The target is a DUF6968 family protein from Xanthomonadaceae.

Target sequence: MNENQEHVLKRTLKAGSTIVIVTINKPSEDGGDFRCQYTIDDGESRRVSYAMGMDSVQAMQLAMKKIGVDLISLGKKIGNPINWLEDDSEGSGF

Starting antibody Fv, numbered sequentially along each chain: VH: QVQLVQSGAEVKKPGASVKVSCKASGYTFTDYLIHWVRQAPGQGLEWMGWINPNSGRTNYAQKFQGRVTMTRDTSISTAYMELSRLRSDDTAVYYCARLSFRIGGEYYWIFDYWGQGTLVTVSS VL: DIQMTQSPSSLSASVGDRVTITCRASQSVLDYLNWYQQKPGKAPKLLIYAANKLQSGVPSRFSGSGSGTDFTLTISSLQPEDFATYYCQQELTYPFTFGQGTKVEIK

Backbone model:
């Protein structure tokens, strides 16, 4: 059973004309801690990663922080900053 | 209604090059990656790489790096794959395929439409 | 690269049989696993994506299961049109890799 693929949150972003999609899975128990898996997909490549936390809330908070770092790297690779809502001053919101 | 139509079969000698075309219709050509996959006679499928028709960006399997060139002409909705310095083990059917992903909160990559294939025979 | 290994390489079965084909990845691909059907002289056709999700227009006798490294395609009651070669394919990471294929033949 693949409970890691229960997407609970989604955000659509842009890097110039490139659409970037972030999904965050339901945190799941992993060895007494919680694992929050996430994906970042720009249509050409996919990054699948996770964060660990002491409970499901912490795992998700840490995943969101890690997503923010990953999106900065992706924006550099694409050659455009990653933005939510078409407003460059808002950034990705992660 | 989505259709990918490839150029006809080719016979080549070792050391030559081949350029296979893939003409797309029934959708917006620049919205989807075109991937190239080959199949040697009686063998399985081997991924070669992709082109983004919008930007012209490419990604090649390491095995073909330096021998493959993928291009497109957006004015005629056509993708091309050129393989150089051919050798006998390049004999295969070459397919173009459209990469699509599911919408609705799930983003999985699938080859939903394929060209009919182009047989390239490399023999002396 | 992630190697995909199918078993068996070929099988013979009768119409109405339950057919099971397995696919093993050399490392976890999570559920980023597709199944394709290919008939002679034709391009592959997608059957299953995300390990267990049925593509539109594919008969419900086809099902997929598994995650991580071990996956199964099942045909619950084999039909005459199901005699073909079946391929698994991982789409987690480049290069995309396919299993070597499983040929299903009439007994």
């Amino acid at each position: 059973m693949n409970e890691n693929q229960e997407h609970v949150l989604k955000r659509t972003l842009k890097a110039g004309s490139t659409i970037v999609i972030v999904t965050i899975n339901k945190p799941s128990e992993d060895g007494g801690d919680f694992r929050c898996q996430y994906t970042i997909d720009d249509g050409e490549s996919r990054r699948v990663s996770y964060a660990m936390g002491m409970d499901s809330v912490q795992a998700m908070q840490l995943a969101m922080k890690k997503i923010g770092v990953d999106l900065i790297s992706l924006g550099k690779k694409i050659g455009n900053p990653i933005n939510w809502l078409e407003d460059d001053s808002e950034g990705s919101g992660f | 209604q989505v259709q990918l139509v490839q150029s006809g079969a080719e016979v080549k000698k070792p050391g030559a090059s081949v350029k296979v075309s893939c003409k797309a219709s029934g959708y917006t050509f620049t919205d989807y990656l075109i991937h190239w996959v080959r199949q040697a006679p009686g063998q399985g499928l081997e991924w070669m790489g992709w082109i983004n028709p919008n930007s012209g960006r490419t990604n090649y399997a390491q095995k073909f790096q330096g021998r493959v060139t993928m291009t497109r002409d957006t004015s005629i909705s056509t993708a091309y794959m050129e393989l150089s310095r051919l050798r006998s083990d390049d004999t295969a059917v070459y397919y173009c395929a459209r990469l699509s992903f599911r919408i609705g909160g799930e983003y999985y990559w699938i080859f939903d439409y394929w060209g009919q294939g182009t047989l390239v025979t490399v023999s002396s | 690269d992630i190697q995909m290994t199918q078993s068996p390489s070929s099988l013979s079965a009768s119409v109405g049989d339950r057919v099971t084909i397995t696919c093993r990845a050399s490392q976890s691909v999570l559920d980023y696993l597709n199944w394709y059907q290919q008939k002679p002289g034709k391009a592959p056709k997608l059957l299953i994506y995300a390990a267990n999700k049925l593509q539109s227009g594919v008969p419900s006798r086809f099902s997929g299961s598994g995650s991580g490294t071990d996956f199964t395609l099942t045909i619950s009651s084999l039909q005459p049109e199901d005699f073909a070669t079946y391929y698994c394919q991982q789409e987690l990471t480049y290069p995309f890799t396919f299993g070597q294929g499983t040929k299903v033949e009439i007994k």

All structures and binding effects here are computed estimates, untested by experiment.

Would you keep the heavy-chain Tyr107Met variant or drop it?

Result: Keep it; predicted binding improves, making it the template. This CDR-H3 position retains its packing on target Ile21 and its backbone hydrogen bond to Arg46, and adds contact with Asp41 as the pose shifts. Flexible methionine may fit here more easily than a rigid ring.

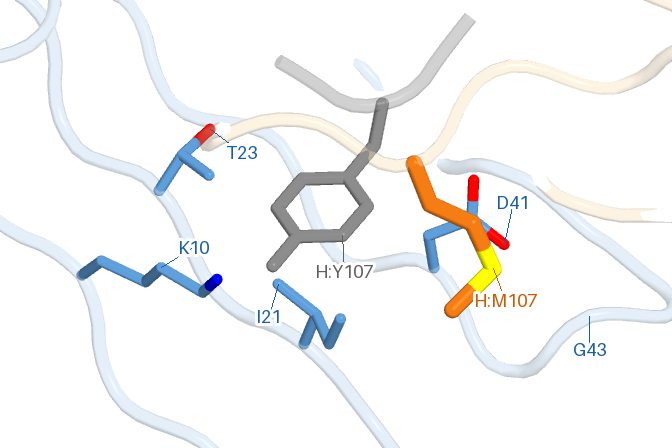
Heavy-chain Tyr107Met, old side chain gray and new orange, with target residues including Ile21 and Asp41 in blue. Only one of the repeated predictions is pictured each time, with dashes for its possible hydrogen bonds; the text goes by what most predictions agree on, which may be fewer bonds.

How is binding affected by heavy-chain Asn52His with light-chain Tyr32Gln?

Result: Very negatively, by prediction. In the template, Asn52 in CDR-H2 hydrogen-bonds to target Glu44, and Tyr32 in CDR-L1 packs against target Arg46. The variant has no reliable pose, so either substitution could be responsible.

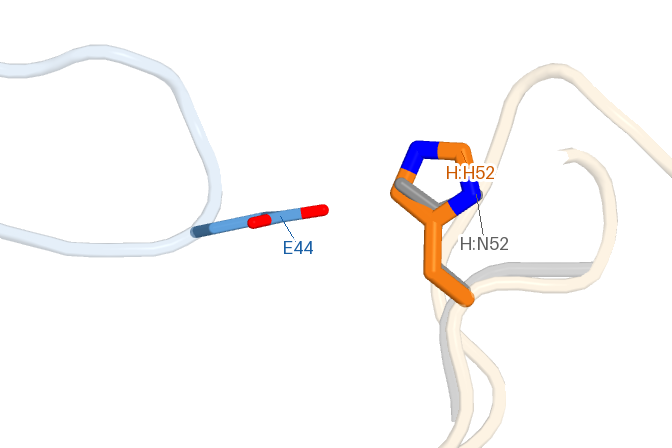
Heavy-chain Asn52His, overlaid on the template's pose, with target Glu44.

Is binding worse or better with heavy-chain Trp109Tyr?

Result: Neither; predicted binding is about unchanged, and the template stays. Both CDR-H3 rings hydrogen-bond to target Asp41. Tyrosine gives up packing on Asp41 and Glu44 but bonds to the backbone of target Gly43 and Ser45, apparently an even trade.

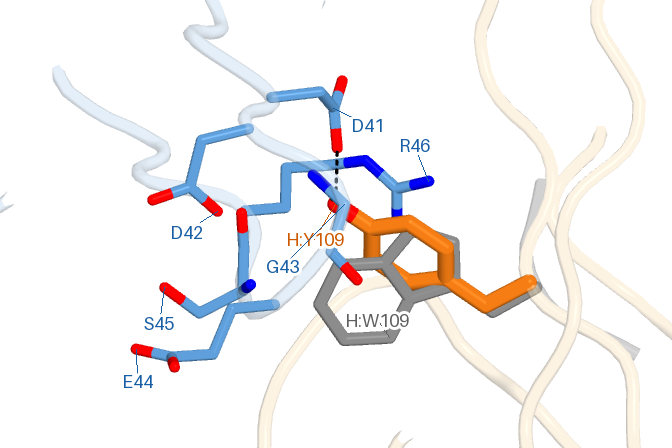
Heavy-chain Trp109Tyr beside target Asp41 through Arg46.

What is your best estimate: does heavy-chain Ile103Arg with Tyr108Ile strengthen, weaken or preserve binding?

Result: Weakens, by this estimate. Ile103 packs on target Ile21, while Tyr108 only grazes the target; neither replacement holds a steady contact. The pose shifts, and heavy-chain Met107 loses its backbone bond to target Arg46. Charged arginine may suit the hydrophobic patch poorly, though its effect is not isolated.

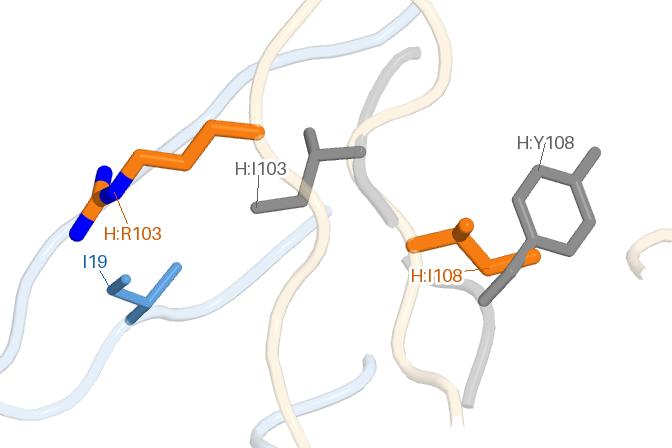
Heavy-chain Ile103Arg and Tyr108Ile near target Ile19, with the template overlaid on the new pose.

Does heavy-chain Leu33Phe with light-chain Leu92Phe leave binding better or worse than the template's?

Result: Much worse, as modeled, with no dependable pose. Leu33 in CDR-H1 normally packs on target Glu44, and Leu92 in CDR-L3 makes a backbone hydrogen bond to target Arg46. A bulkier ring could crowd either site.

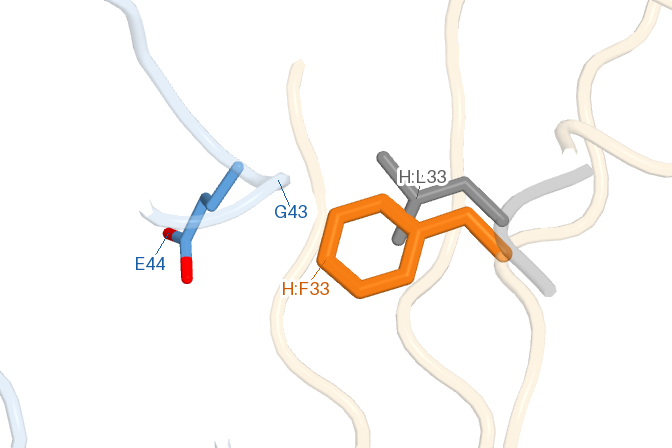
Heavy-chain Leu33Phe beside target Gly43 and Glu44.

Would you keep or drop the variant with heavy-chain Ile103Ser and light-chain Leu92Phe?

Result: Keep it; predicted binding improves, and it becomes the template. The edited sites hardly explain why: Ser103 loses the packing on target Ile21, and Phe92 only brushes target Arg46 and Val48, without the backbone bond. Elsewhere, heavy-chain Met107 reaches target Thr23, and light-chain Ser28 and Leu30 reach target Glu3. Since Phe92 is tolerated here, heavy-chain Leu33Phe is the likelier cause of the previous loss.

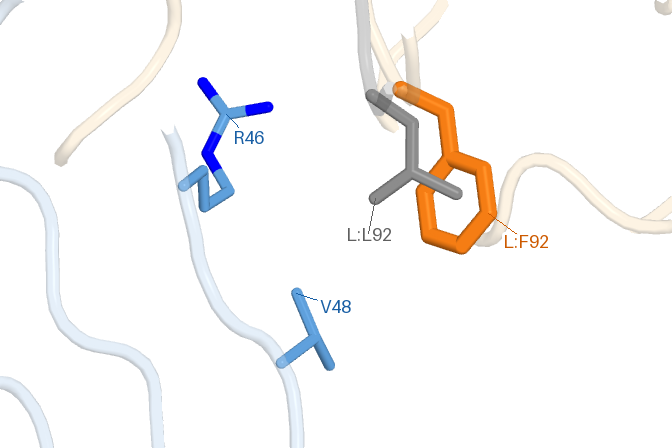
Light-chain Leu92Phe near target Arg46 and Val48.

How is binding affected by heavy-chain Arg57Glu and Met107Asn with light-chain Asp31Asn?

Result: Very negatively; the prediction finds no convincing pose. Arg57 in CDR-H2 forms a salt bridge with target Glu44, which glutamate would probably repel. But the edits also replace Met107, packed across target Ile21, Thr23, Thr39 and Asp41, and Asp31, hydrogen-bonded to target Gln5, so the blame cannot be assigned.

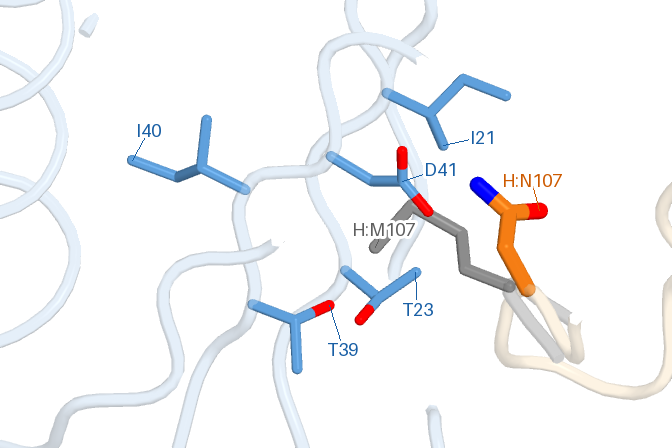
Heavy-chain Met107Asn, overlaid on the template's pose, with target Ile21, Thr23, Thr39 and Asp41.

Is binding worse or better with heavy-chain Ser103Ile and Trp109Tyr plus light-chain Leu30Glu?

Result: Better, by prediction, and all three edits enter the template. In a shifted pose, the restored Ile103 packs on target Ile19 and Ile21, and Tyr109 again bonds to the backbone of target Gly43 and Ser45. In CDR-L1, Glu30 trades leucine's packing on target Glu3 for hydrogen bonds to Asn4, His7, Asn25 and Gln37. A carboxylate suits these polar donors, perhaps outweighing repulsion from nearby target Glu6, but no single edit can claim the gain.

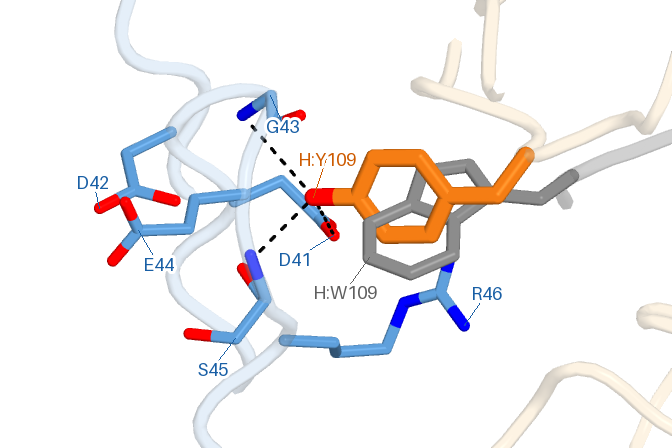
Heavy-chain Trp109Tyr with target residues including Asp41, Gly43 and Ser45.

Would you estimate that heavy-chain Tyr32His with light-chain Tyr32His strengthens, weakens or preserves binding?

Result: Weakens, by this estimate. Heavy-chain position 32 makes no steady target contact either way. The light-chain histidine gains a hydrogen bond to target Arg46 but loses tyrosine's packing on His7, while light-chain Asp31 lets go of target Asn4. The larger ring may support this region better.

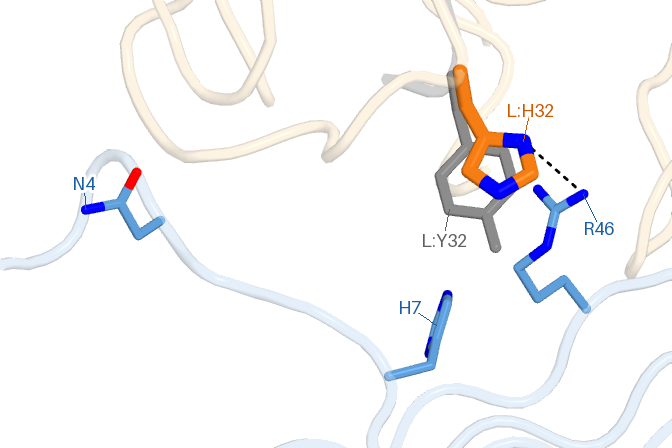
Light-chain Tyr32His with target Asn4, His7 and Arg46.

Does heavy-chain Gly105Leu with light-chain Glu91Arg leave binding better or worse than the template's?

Result: Far worse, as computed, and the pose is uncertain. Glu91 in CDR-L3 holds target Arg46 through a salt bridge and a backbone hydrogen bond, so arginine would likely turn attraction into repulsion. Adding bulk at Gly105, which skims target Lys10 and Ile21, may also hurt.

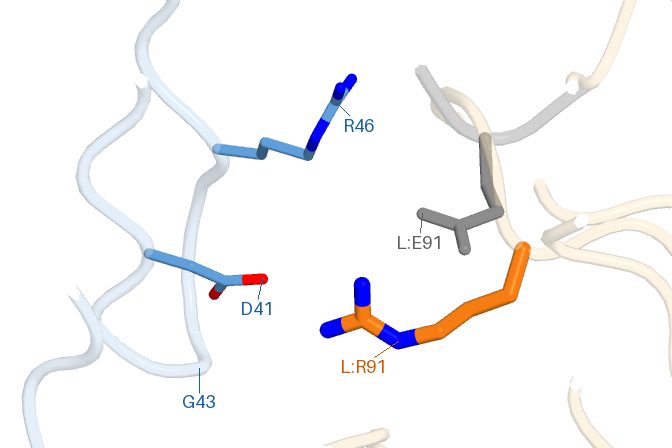
Light-chain Glu91Arg near target Asp41, Gly43 and Arg46.

Would you keep or drop the variant with light-chain Glu30Tyr and Ala51Met?

Result: Drop it; predicted binding suffers badly. Tyr30 keeps the hydrogen bond to target Gln37 but loses those to Asn4, His7 and Asn25. Position 51 in CDR-L2 has no steady target contact before or after, so the lost polar network is the more plausible cause.

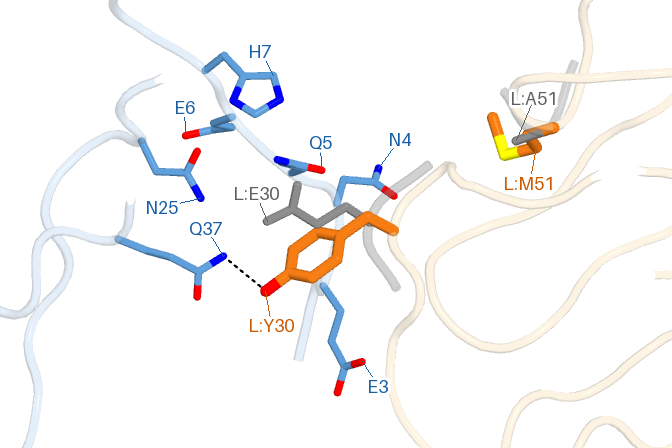
Light-chain Glu30Tyr and Ala51Met with target Asn4, His7, Asn25 and Gln37.

How is binding affected by heavy-chain Met107Tyr with light-chain Phe92Leu?

Result: Negatively, in the model. Both edits restore starting residues. Leu92 keeps phenylalanine's backbone bond to target Arg46 and packing on Val48. Tyr107 touches more of the target, adding Ile19 and Asp42, yet heavy-chain Phe101, Ile103 and Tyr109 each lose a contact. The ring may displace its neighbors, consistent with methionine's earlier advantage.

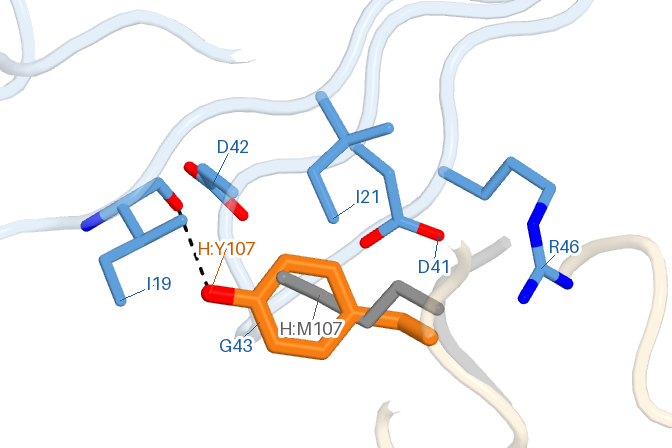
Heavy-chain Met107Tyr with target Ile19, Ile21, Asp41 and Asp42.

Is binding worse or better with heavy-chain Gly105Leu plus light-chain Ala51Pro and Phe92Leu?

Result: Much worse, by prediction. Leu105 only grazes target His7, Lys10 and Thr23, Pro51 makes no steady contact, and Leu92 loses the packing on target Val48. Light-chain Glu30 also loses its bonds to target His7 and Asn25. Replacing flexible glycine or introducing rigid proline could distort the loops.

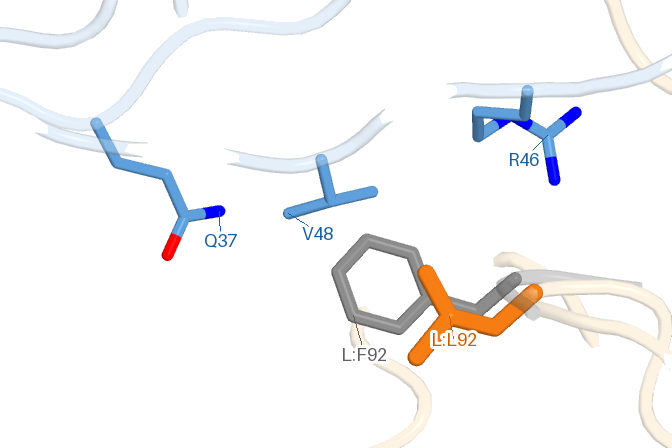
Light-chain Phe92Leu with target Gln37, Arg46 and Val48.

By your estimate, does heavy-chain Asn52Asp with light-chain Tyr32Ser strengthen, weaken or preserve binding?

Result: Weakens it greatly, by this estimate, leaving no trustworthy pose. Aspartate replaces a hydrogen-bond donor to target Glu44 with a like charge, and serine removes the ring lying against target His7 and Arg46. Either could be costly.

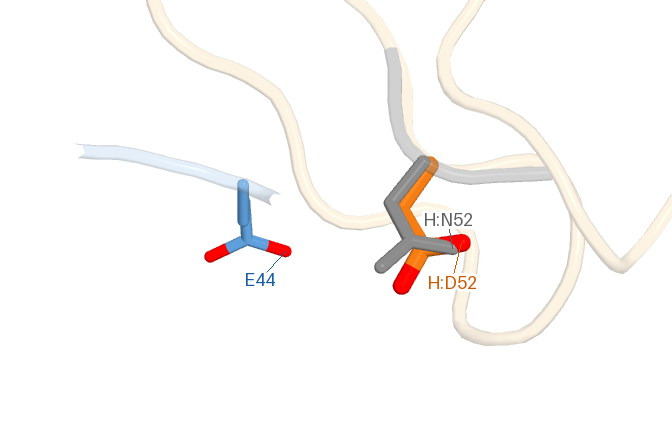
Heavy-chain Asn52Asp, overlaid on the template's pose, beside target Glu44.

Do heavy-chain Gly105Asp and Tyr109Trp with light-chain Phe92Ala leave binding better or worse than the template's?

Result: Far worse, as predicted. Trp109 loses the bonds to the backbone of target Gly43 and Ser45, Ala92 loses its hold on target Arg46 and Val48, and Asp105 makes only glancing contact. The pose shifts. Tryptophan and tyrosine performed alike when compared alone, so the other edits are stronger suspects.

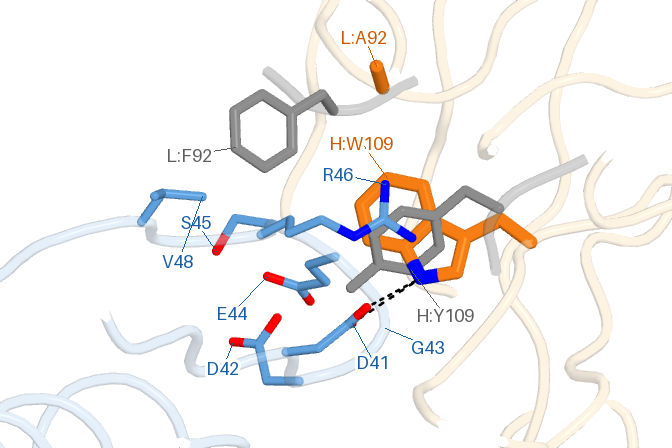
Heavy-chain Tyr109Trp and light-chain Phe92Ala with target Asp41 through Arg46 and Val48.

The best design carries heavy-chain Tyr107Met and Trp109Tyr with light-chain Leu30Glu and Leu92Phe. It has a confidently modeled interface and is predicted to bind far better than the start.

Final sequence: VH: QVQLVQSGAEVKKPGASVKVSCKASGYTFTDYLIHWVRQAPGQGLEWMGWINPNSGRTNYAQKFQGRVTMTRDTSISTAYMELSRLRSDDTAVYYCARLSFRIGGEMYYIFDYWGQGTLVTVSS VL: DIQMTQSPSSLSASVGDRVTITCRASQSVEDYLNWYQQKPGKAPKLLIYAANKLQSGVPSRFSGSGSGTDFTLTISSLQPEDFATYYCQQEFTYPFTFGQGTKVEIK

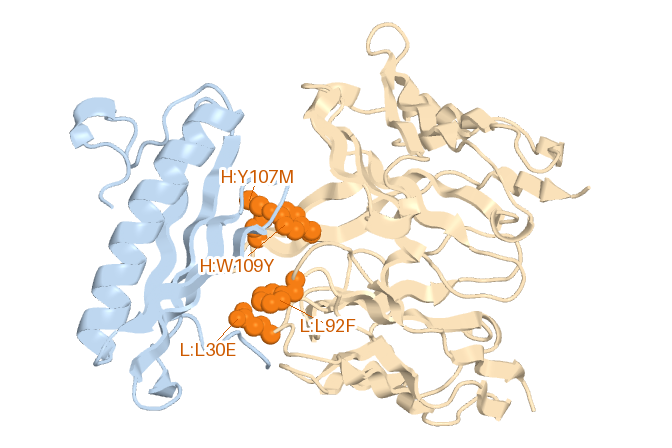
The final complex, target pale blue and binder pale orange, with side chains that differ from the start as orange spheres.

The predictions favor a binder that grips the target's Asp41 to Arg46 segment with complementary chemistry. Target Glu44 takes a positive charge from heavy-chain Arg57, a hydrogen bond from heavy-chain Asn52, and packing from heavy-chain Leu33 and Trp50. Target Arg46 takes an acid at light-chain 91 and a tyrosine ring at light-chain 32. Heavy-chain 109 works with either tyrosine or tryptophan bonding to target Asp41.

Around that core, the models favor flexible, hydrophobic methionine at heavy-chain 107 against target Ile21, and glutamate at light-chain 30 among target Asn4, His7, Asn25 and Gln37. Heavy-chain Ile103 and light-chain Phe92 add nonpolar packing, though the evidence for each is less clear.

The predictions discourage acids facing target Glu44, a positive charge facing target Arg46, extra bulk at heavy-chain 33, shrinking light-chain Tyr32 and replacing heavy-chain Gly105. These cautions are inferences, since each comes from variants with several edits.